# Reshaping a nanobody against a Trm112p-domain protein

The target is a Trm112p-domain-containing protein from Agaricomycetes.

Target sequence: MVRLITHNILACHAKGCTSNNFPLQFQDVSIELREAEFNADFLRGFLPRLEWPALVGAARQLGDTSLPEEQPEMIDDEFLQKLHHVLLEIHVEEGAMVCPNCKHVYPISNGIPNMLLAEHEIG

Starting nanobody, numbered sequentially along the chain: QVQLVESGGGLVQAGGSLRLSCAASGFTLSFADTYWYRQAPGKEREWVAAIFFPGYPTEYADSVKGRFTISRDNAKNTVYLQMNSLKPEDTAVYYCYVLYDRSYWGQGTQVTVSA

Predicted starting complex, target first:
């Protein structure tokens, strides 16, 4: 299912699309909130892998403004709870992700993005 | 290069069991969402099971819930589908699908369940 933890690593891979291809932009999406098991140790370990500006931007596109604009240096449980909700509990069920560079459209249906490219579209 | 290789398919009688494997190279599966899909002849691919980043429960299609179990072995960078109490309607090509920096599909492995 598309979650912001997954979105934070997805880039466009269409042929010839080699810059400004991340993050993908949501278009006409519907979301579902679903509880996930909280794991503080996982979240602390995953923080260094996050593209923070992309995460905050995507969250705002989906209507969540709880994360600070800059990644905090002090990590407490209150912050980790907000991060958990944003990364793992917002599910994009329908709509699309669109490359900001080449405008290629990756449809989302039943929470699954269609990231398939024909062989001639793979760069 | 990222590659996914499914194995473990075969012919089995109804009520039997098989374990499918999806071995990955070129990235670490524990940082990806991994799905099993299946496609019966003349039908569209359908979702079967999913295993996610740590901290999230595994999920199953209603048709396999209680019979199939998805798991991951991080040391072997492999995801498994344990299929128990197999039925003829479980006959299909089973595909590993990984969503990481892009989507990846394996080549598929045939499962045939005879009456």

All structures and effects described here come from computation, and none has been measured experimentally.

## Step 1

What does D101->S/S103->G do in the binder's CDR3? The score hardly moves, and the parent stays. S101 gives up a backbone hydrogen bond to the target's A11, and G103 loses contact with the target's M115. The binder's L99 now reaches M115, which may compensate.

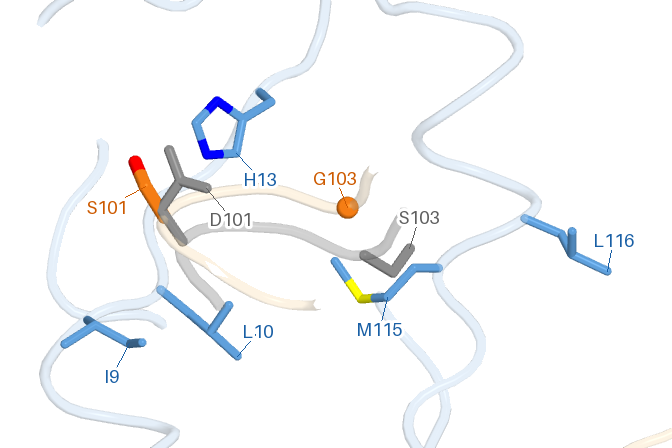
D101->S/S103->G beside the target's I9, L10, H13 and M115, with old side chains gray, new ones orange and target residues blue. Only one of the repeated predictions is pictured each time, with dashes for its possible hydrogen bonds; the text goes by what most predictions agree on, which may be fewer bonds.

## Step 2

How does F52->N/Y100->D/R102->Y fare across CDR2 and CDR3? It is predicted to bind worse and is dropped. The original residues lie against the target's R3, I9 and H13, respectively. The variant cannot be placed reliably, so the responsible substitution is unknown.

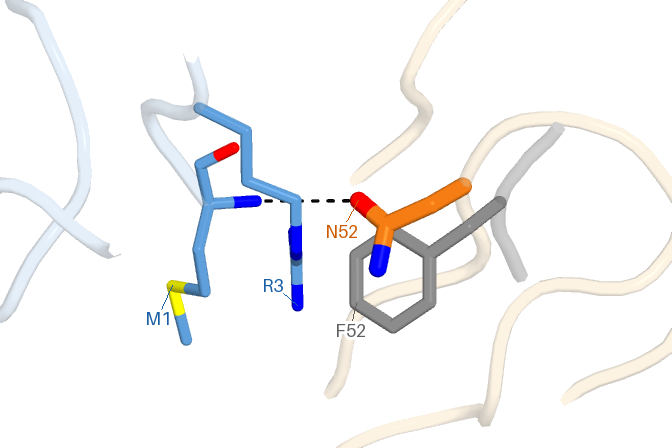
F52->N with the target's M1 and R3.

## Step 3

Are Y35->I in CDR1 and Y56->F/E59->D in CDR2 mild changes? Together they underperform in silico, and the parent remains. Its two tyrosines hydrogen-bond to the target's M1 backbone and H91, while E59 forms a salt bridge with the target's R34. The new binding mode is uncertain, but removing both hydroxyls and shortening the acid plausibly strains these polar links.

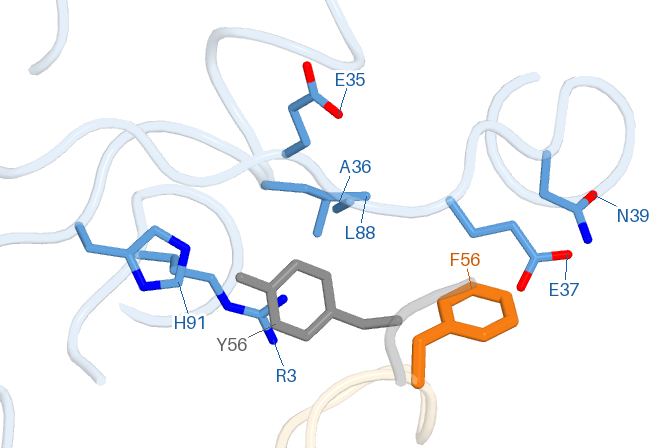
Y56->F near the target's A36, L88 and H91.

## Step 4

What about Y35->S/E59->D/Y97->Q? This variant is inferior by the score and is set aside. Both tyrosines cover the target's I112, which small or polar replacements would probably do less well. E59->D also recurs, but without a trustworthy model of the complex, the causes cannot be separated.

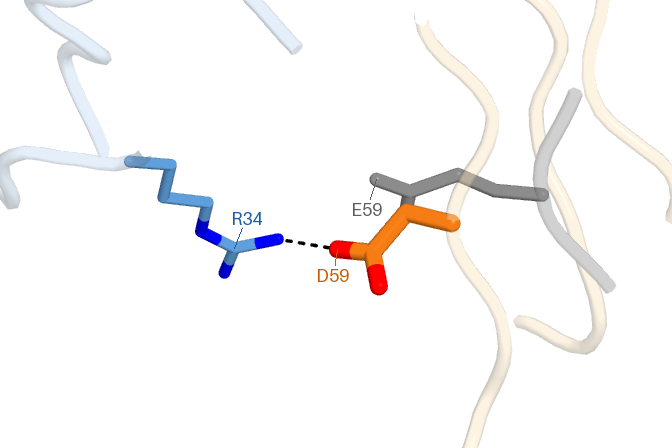
E59->D with the target's R34.

## Step 5

What follows from F31->N/D33->S in CDR1, with R102->K? Predicted binding is worse, so the parent stands. F31 rests against the target's F46 and R49, D33 pairs with its R3 and hydrogen-bonds to T6, and R102 meets its H13. No dependable arrangement emerges for the variant, though losing both an aromatic ring and a salt bridge seems a likely cause.

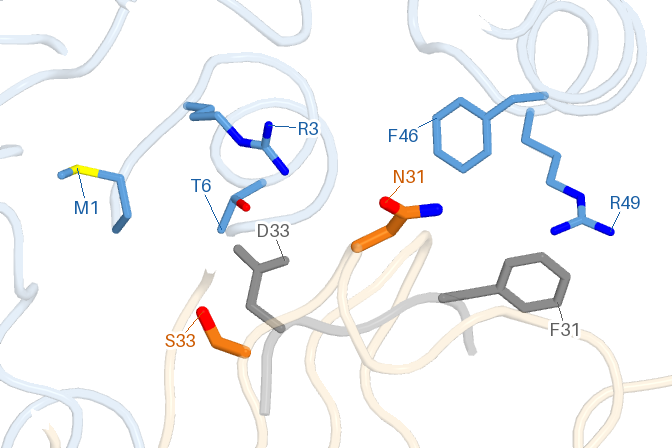
F31->N/D33->S near the target's R3, T6, F46 and R49.

## Step 6

How does the design respond to P57->E in CDR2 with L99->D/S103->P in CDR3? The modelled interface improves greatly, and this becomes the parent.

L99 lay against the target's T6, L10 and P113. D99 keeps L10 and hydrogen-bonds to the target's H13, while P103 meets H13 where serine met M115. Position 57 makes no lasting contact before or after. The binder also shifts: Y37, F52 and F53 gain the target's L116, I112 and I9, respectively, while Y35 loses its hydrogen bond and Y56 some packing. A polar partner for histidine and a stiffer loop may favor this seating, but no single substitution can take the credit.

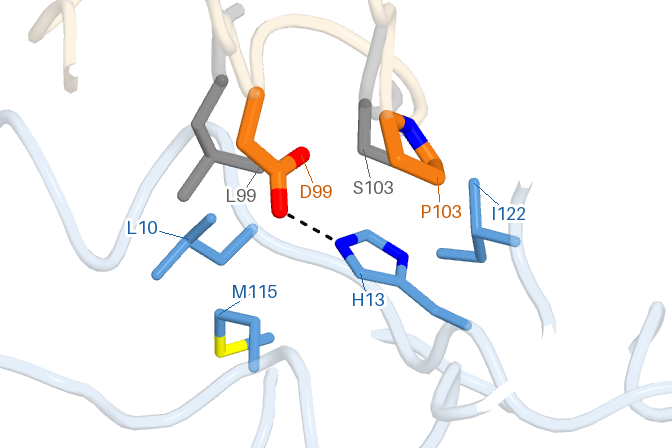
L99->D/S103->P near the target's L10, H13 and M115, with the old binder superimposed on the new pose.

## Step 7

What happens with F53->Q/R102->T? The modelled interface deteriorates, and both are discarded. F53 sits among the target's I5, I9, F42 and F46. Glutamine retains only I5 and the backbone hydrogen bond to the target's R3, suggesting that an amide suits this oily patch poorly. T102 forfeits only a faint contact with the target's H13.

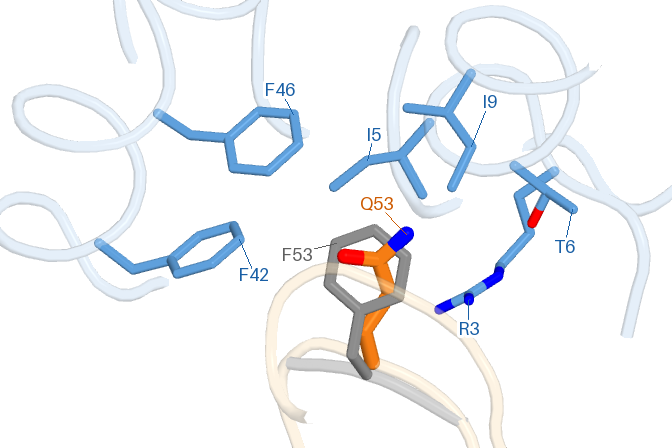
F53->Q among the target's I5, I9, F42 and F46.

## Step 8

Does trimming CDR2 with F52->A/P54->G matter? Predicted binding is about the same, and the parent is kept. A52 holds the target's M1 but loses I112, and G54 only grazes the target's F42 and L88, which proline contacted. The binder's D33 and A50 gain contact with M1, perhaps offsetting those losses.

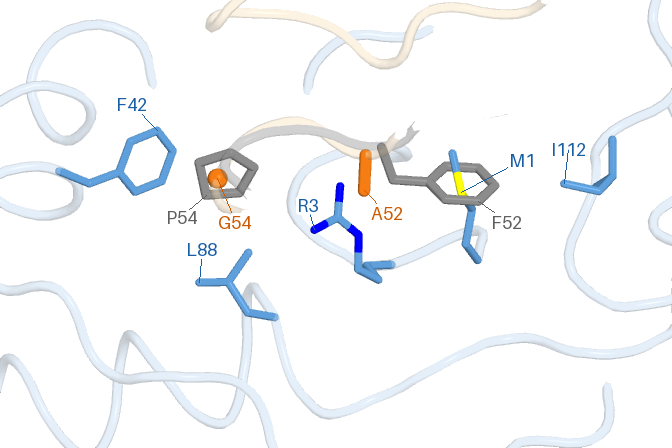
F52->A/P54->G near the target's M1, F42, L88 and I112.

## Step 9

And if the pair is F52->A/D99->E? It scores level with the parent, which stays. A52 leaves the target's M1 and I112, while E99 keeps the target's L10 but loses H13. Apparently neither the ring at 52 nor that histidine hydrogen bond is indispensable.

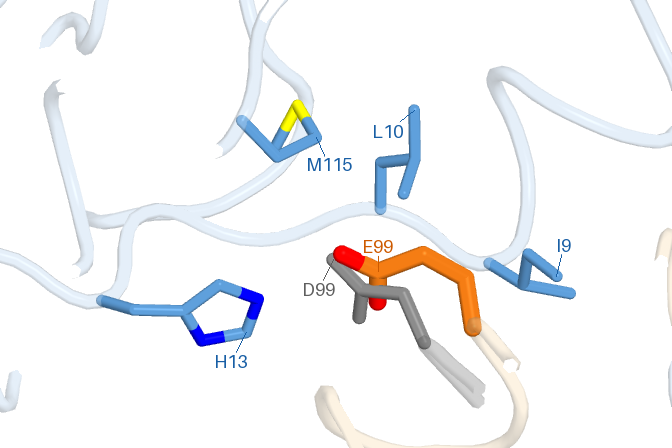
D99->E beside the target's L10 and H13.

## Step 10

What does F53->Y/Y100->A bring? It is predicted to bind far worse and is abandoned. Tyrosine adds a hydroxyl where F53 occupies the hydrophobic patch, and alanine removes the group through which Y100 hydrogen-bonds to the target's R49. Burying a hydroxyl could be costly, but the variant's placement is too uncertain to confirm this.

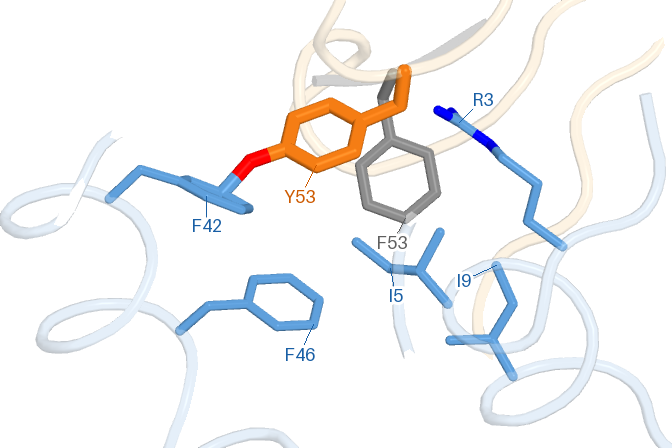
F53->Y with the target's I5, I9, F42 and F46.

## Step 11

How does F53->M/P54->G compare? It outperforms the parent in silico and replaces it. M53 preserves the contacts with the target's I5, I9, F42 and F46 and the backbone bond to R3, while G54 touches the target only lightly. The binder's F31 gains the target's G45, and Y100 settles against R49. Flexible, nonpolar methionine may fit the patch more comfortably, possibly helped by the freer glycine backbone.

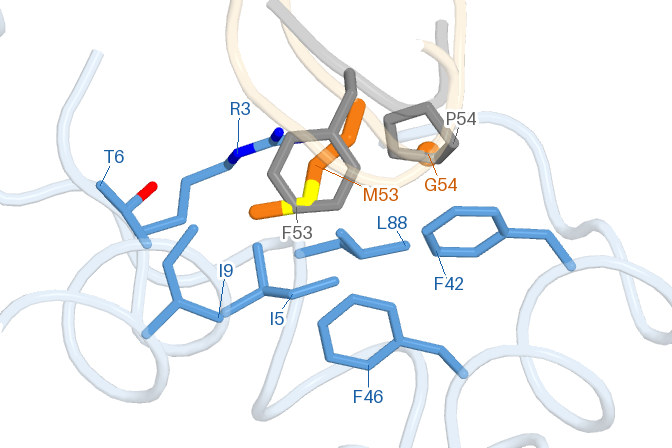
F53->M/P54->G near the target's I5, I9, F42, F46 and L88.

## Step 12

Can the aspartate move from CDR1 to CDR2, as in D33->G/G54->D? The result is far inferior by the score and is not kept. D33's links to the target's R3 and T6 are removed, and a negative charge arrives near the target's acidic E37. Either could hurt, and no reliable structure distinguishes them.

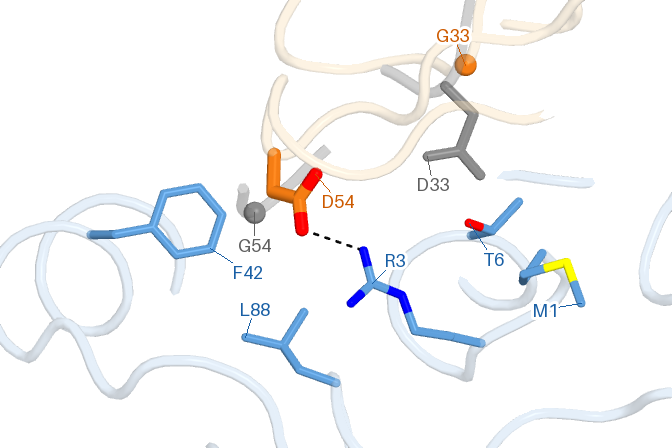
D33->G/G54->D near the target's R3, T6, F42 and L88.

## Step 13

What comes of Y100->D/D101->S in CDR3? The design is predicted to bind better and becomes the parent. D100 gives up tyrosine's hold on the target's R49. S101, however, makes a backbone hydrogen bond to the target's I9, where aspartate only brushed H13. Both substitutions appeared earlier in combinations that brought no gain, so the benefit probably depends on the surrounding loop.

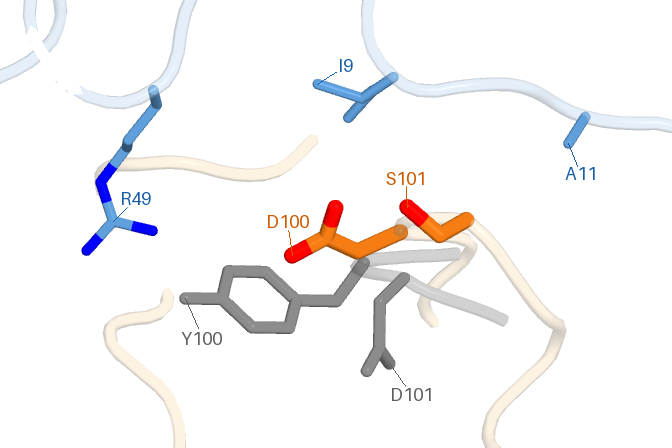
Y100->D/D101->S with the target's I9, A11 and R49.

## Step 14

Does moving a hydroxyl, through F31->Y/S101->A, make a difference? The modelled interface is essentially unchanged, so the parent continues. Y31 covers the target's F42, G45, F46 and R49 just as phenylalanine does. A101 keeps the bond to the target's I9, as expected for a link made by the backbone.

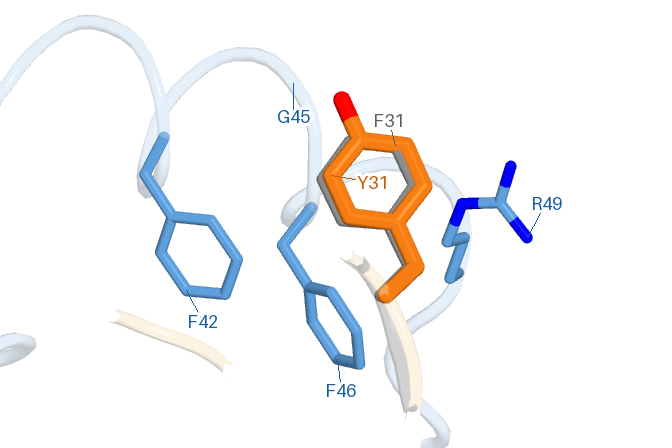
F31->Y against the target's F42, G45, F46 and R49.

## Step 15

Where does M53->S/G54->T/P103->A lead? It underperforms badly in silico and is rejected. The binder adopts another orientation, with S53 bonding to the target's M1 backbone, T54 meeting its P113, and A103 at its E37 instead of H13. Losing the hydrophobic anchor at 53 plausibly contributes.

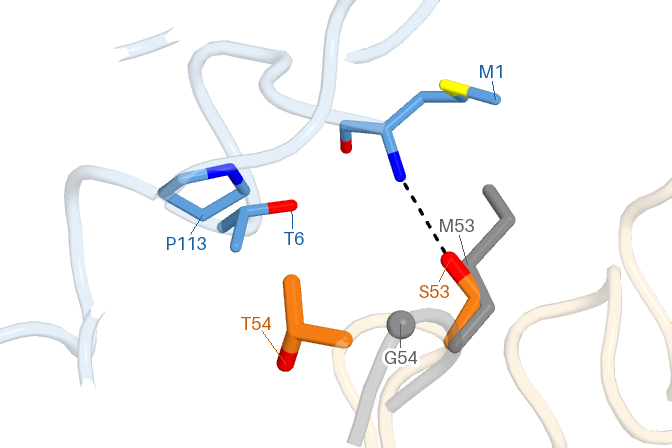
M53->S/G54->T near the target's M1, T6 and P113, with the old binder overlaid on the new pose.

## Step 16

What is the effect of S30->G in CDR1 with A50->L in CDR2? The modelled interface deteriorates sharply, and the parent is retained. Both positions touch the target only faintly, before and after. The binder's F52 loses the target's I112 and E57 loses M1, so leucine may crowd its neighbors, but the contacts do not explain so large a drop.

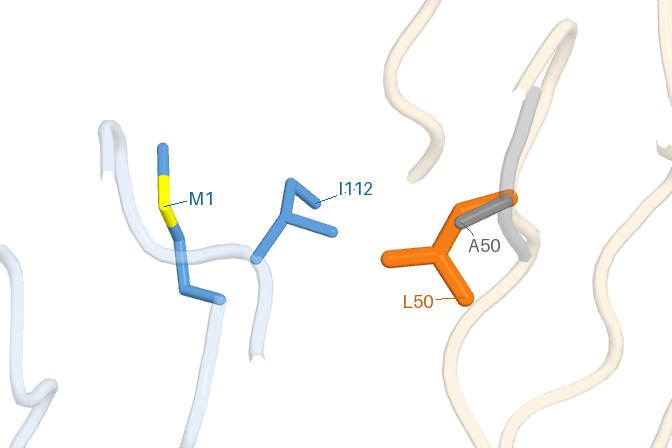
A50->L beside the target's M1 and I112.

## Step 17

How do Y35->R/G54->W perform together? Predicted binding is far worse, and neither is carried forward. R35 meets the target's P113, which tyrosine only skimmed, and W54 spreads over its E37, N39, F42 and L88. Meanwhile, the binder's M53 gains T6 but loses F42, and F31 loses G45. The bulky ring may disturb these anchors, and arginine's charge may suit its nonpolar surroundings poorly.

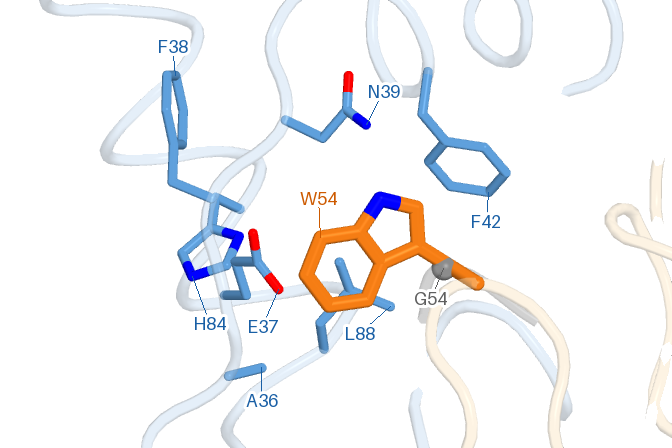
G54->W among the target's E37, N39, F42 and L88.

## What the predictions favor

The best design comes from step 13 and carries F53->M/P54->G/P57->E/L99->D/Y100->D/D101->S/S103->P. It is predicted to bind far better than the start, with a confidently modelled interface.

Final sequence: QVQLVESGGGLVQAGGSLRLSCAASGFTLSFADTYWYRQAPGKEREWVAAIFMGGYETEYADSVKGRFTISRDNAKNTVYLQMNSLKPEDTAVYYCYVDDSRPYWGQGTQVTVSA

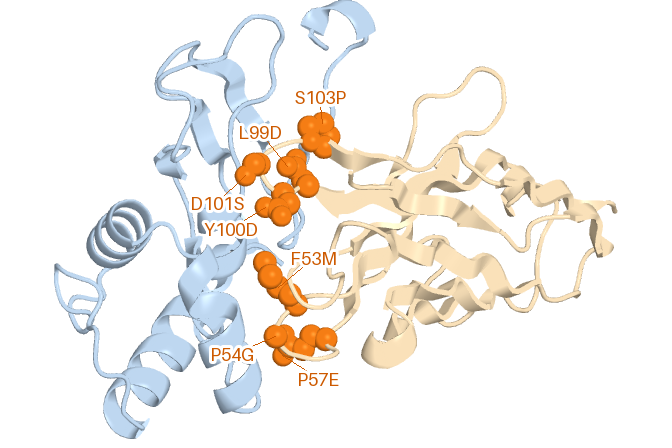
The final complex, with the target pale blue, the binder pale orange and the side chains that differ from the start as orange spheres.

The predictions favor covering the target's I5, I9, F42 and F46 with methionine or phenylalanine at binder position 53, alongside an aromatic residue at 31. They favor keeping the binder's D33 and E59 opposite the target's R3 and R34. In CDR3, they favor an acid at 99 beside the target's L10, proline at 103 against its H13, and D100 followed by a small residue whose backbone bonds to its I9. The binder's framework aromatics Y37, W47 and W105 cover the target's L116 and I112.

The changes to avoid, each seen only in combinations, are polar groups at binder position 53, bulk or charge at 54, a larger residue at 50, replacing Y35, and removing or shortening the salt-bridging acids.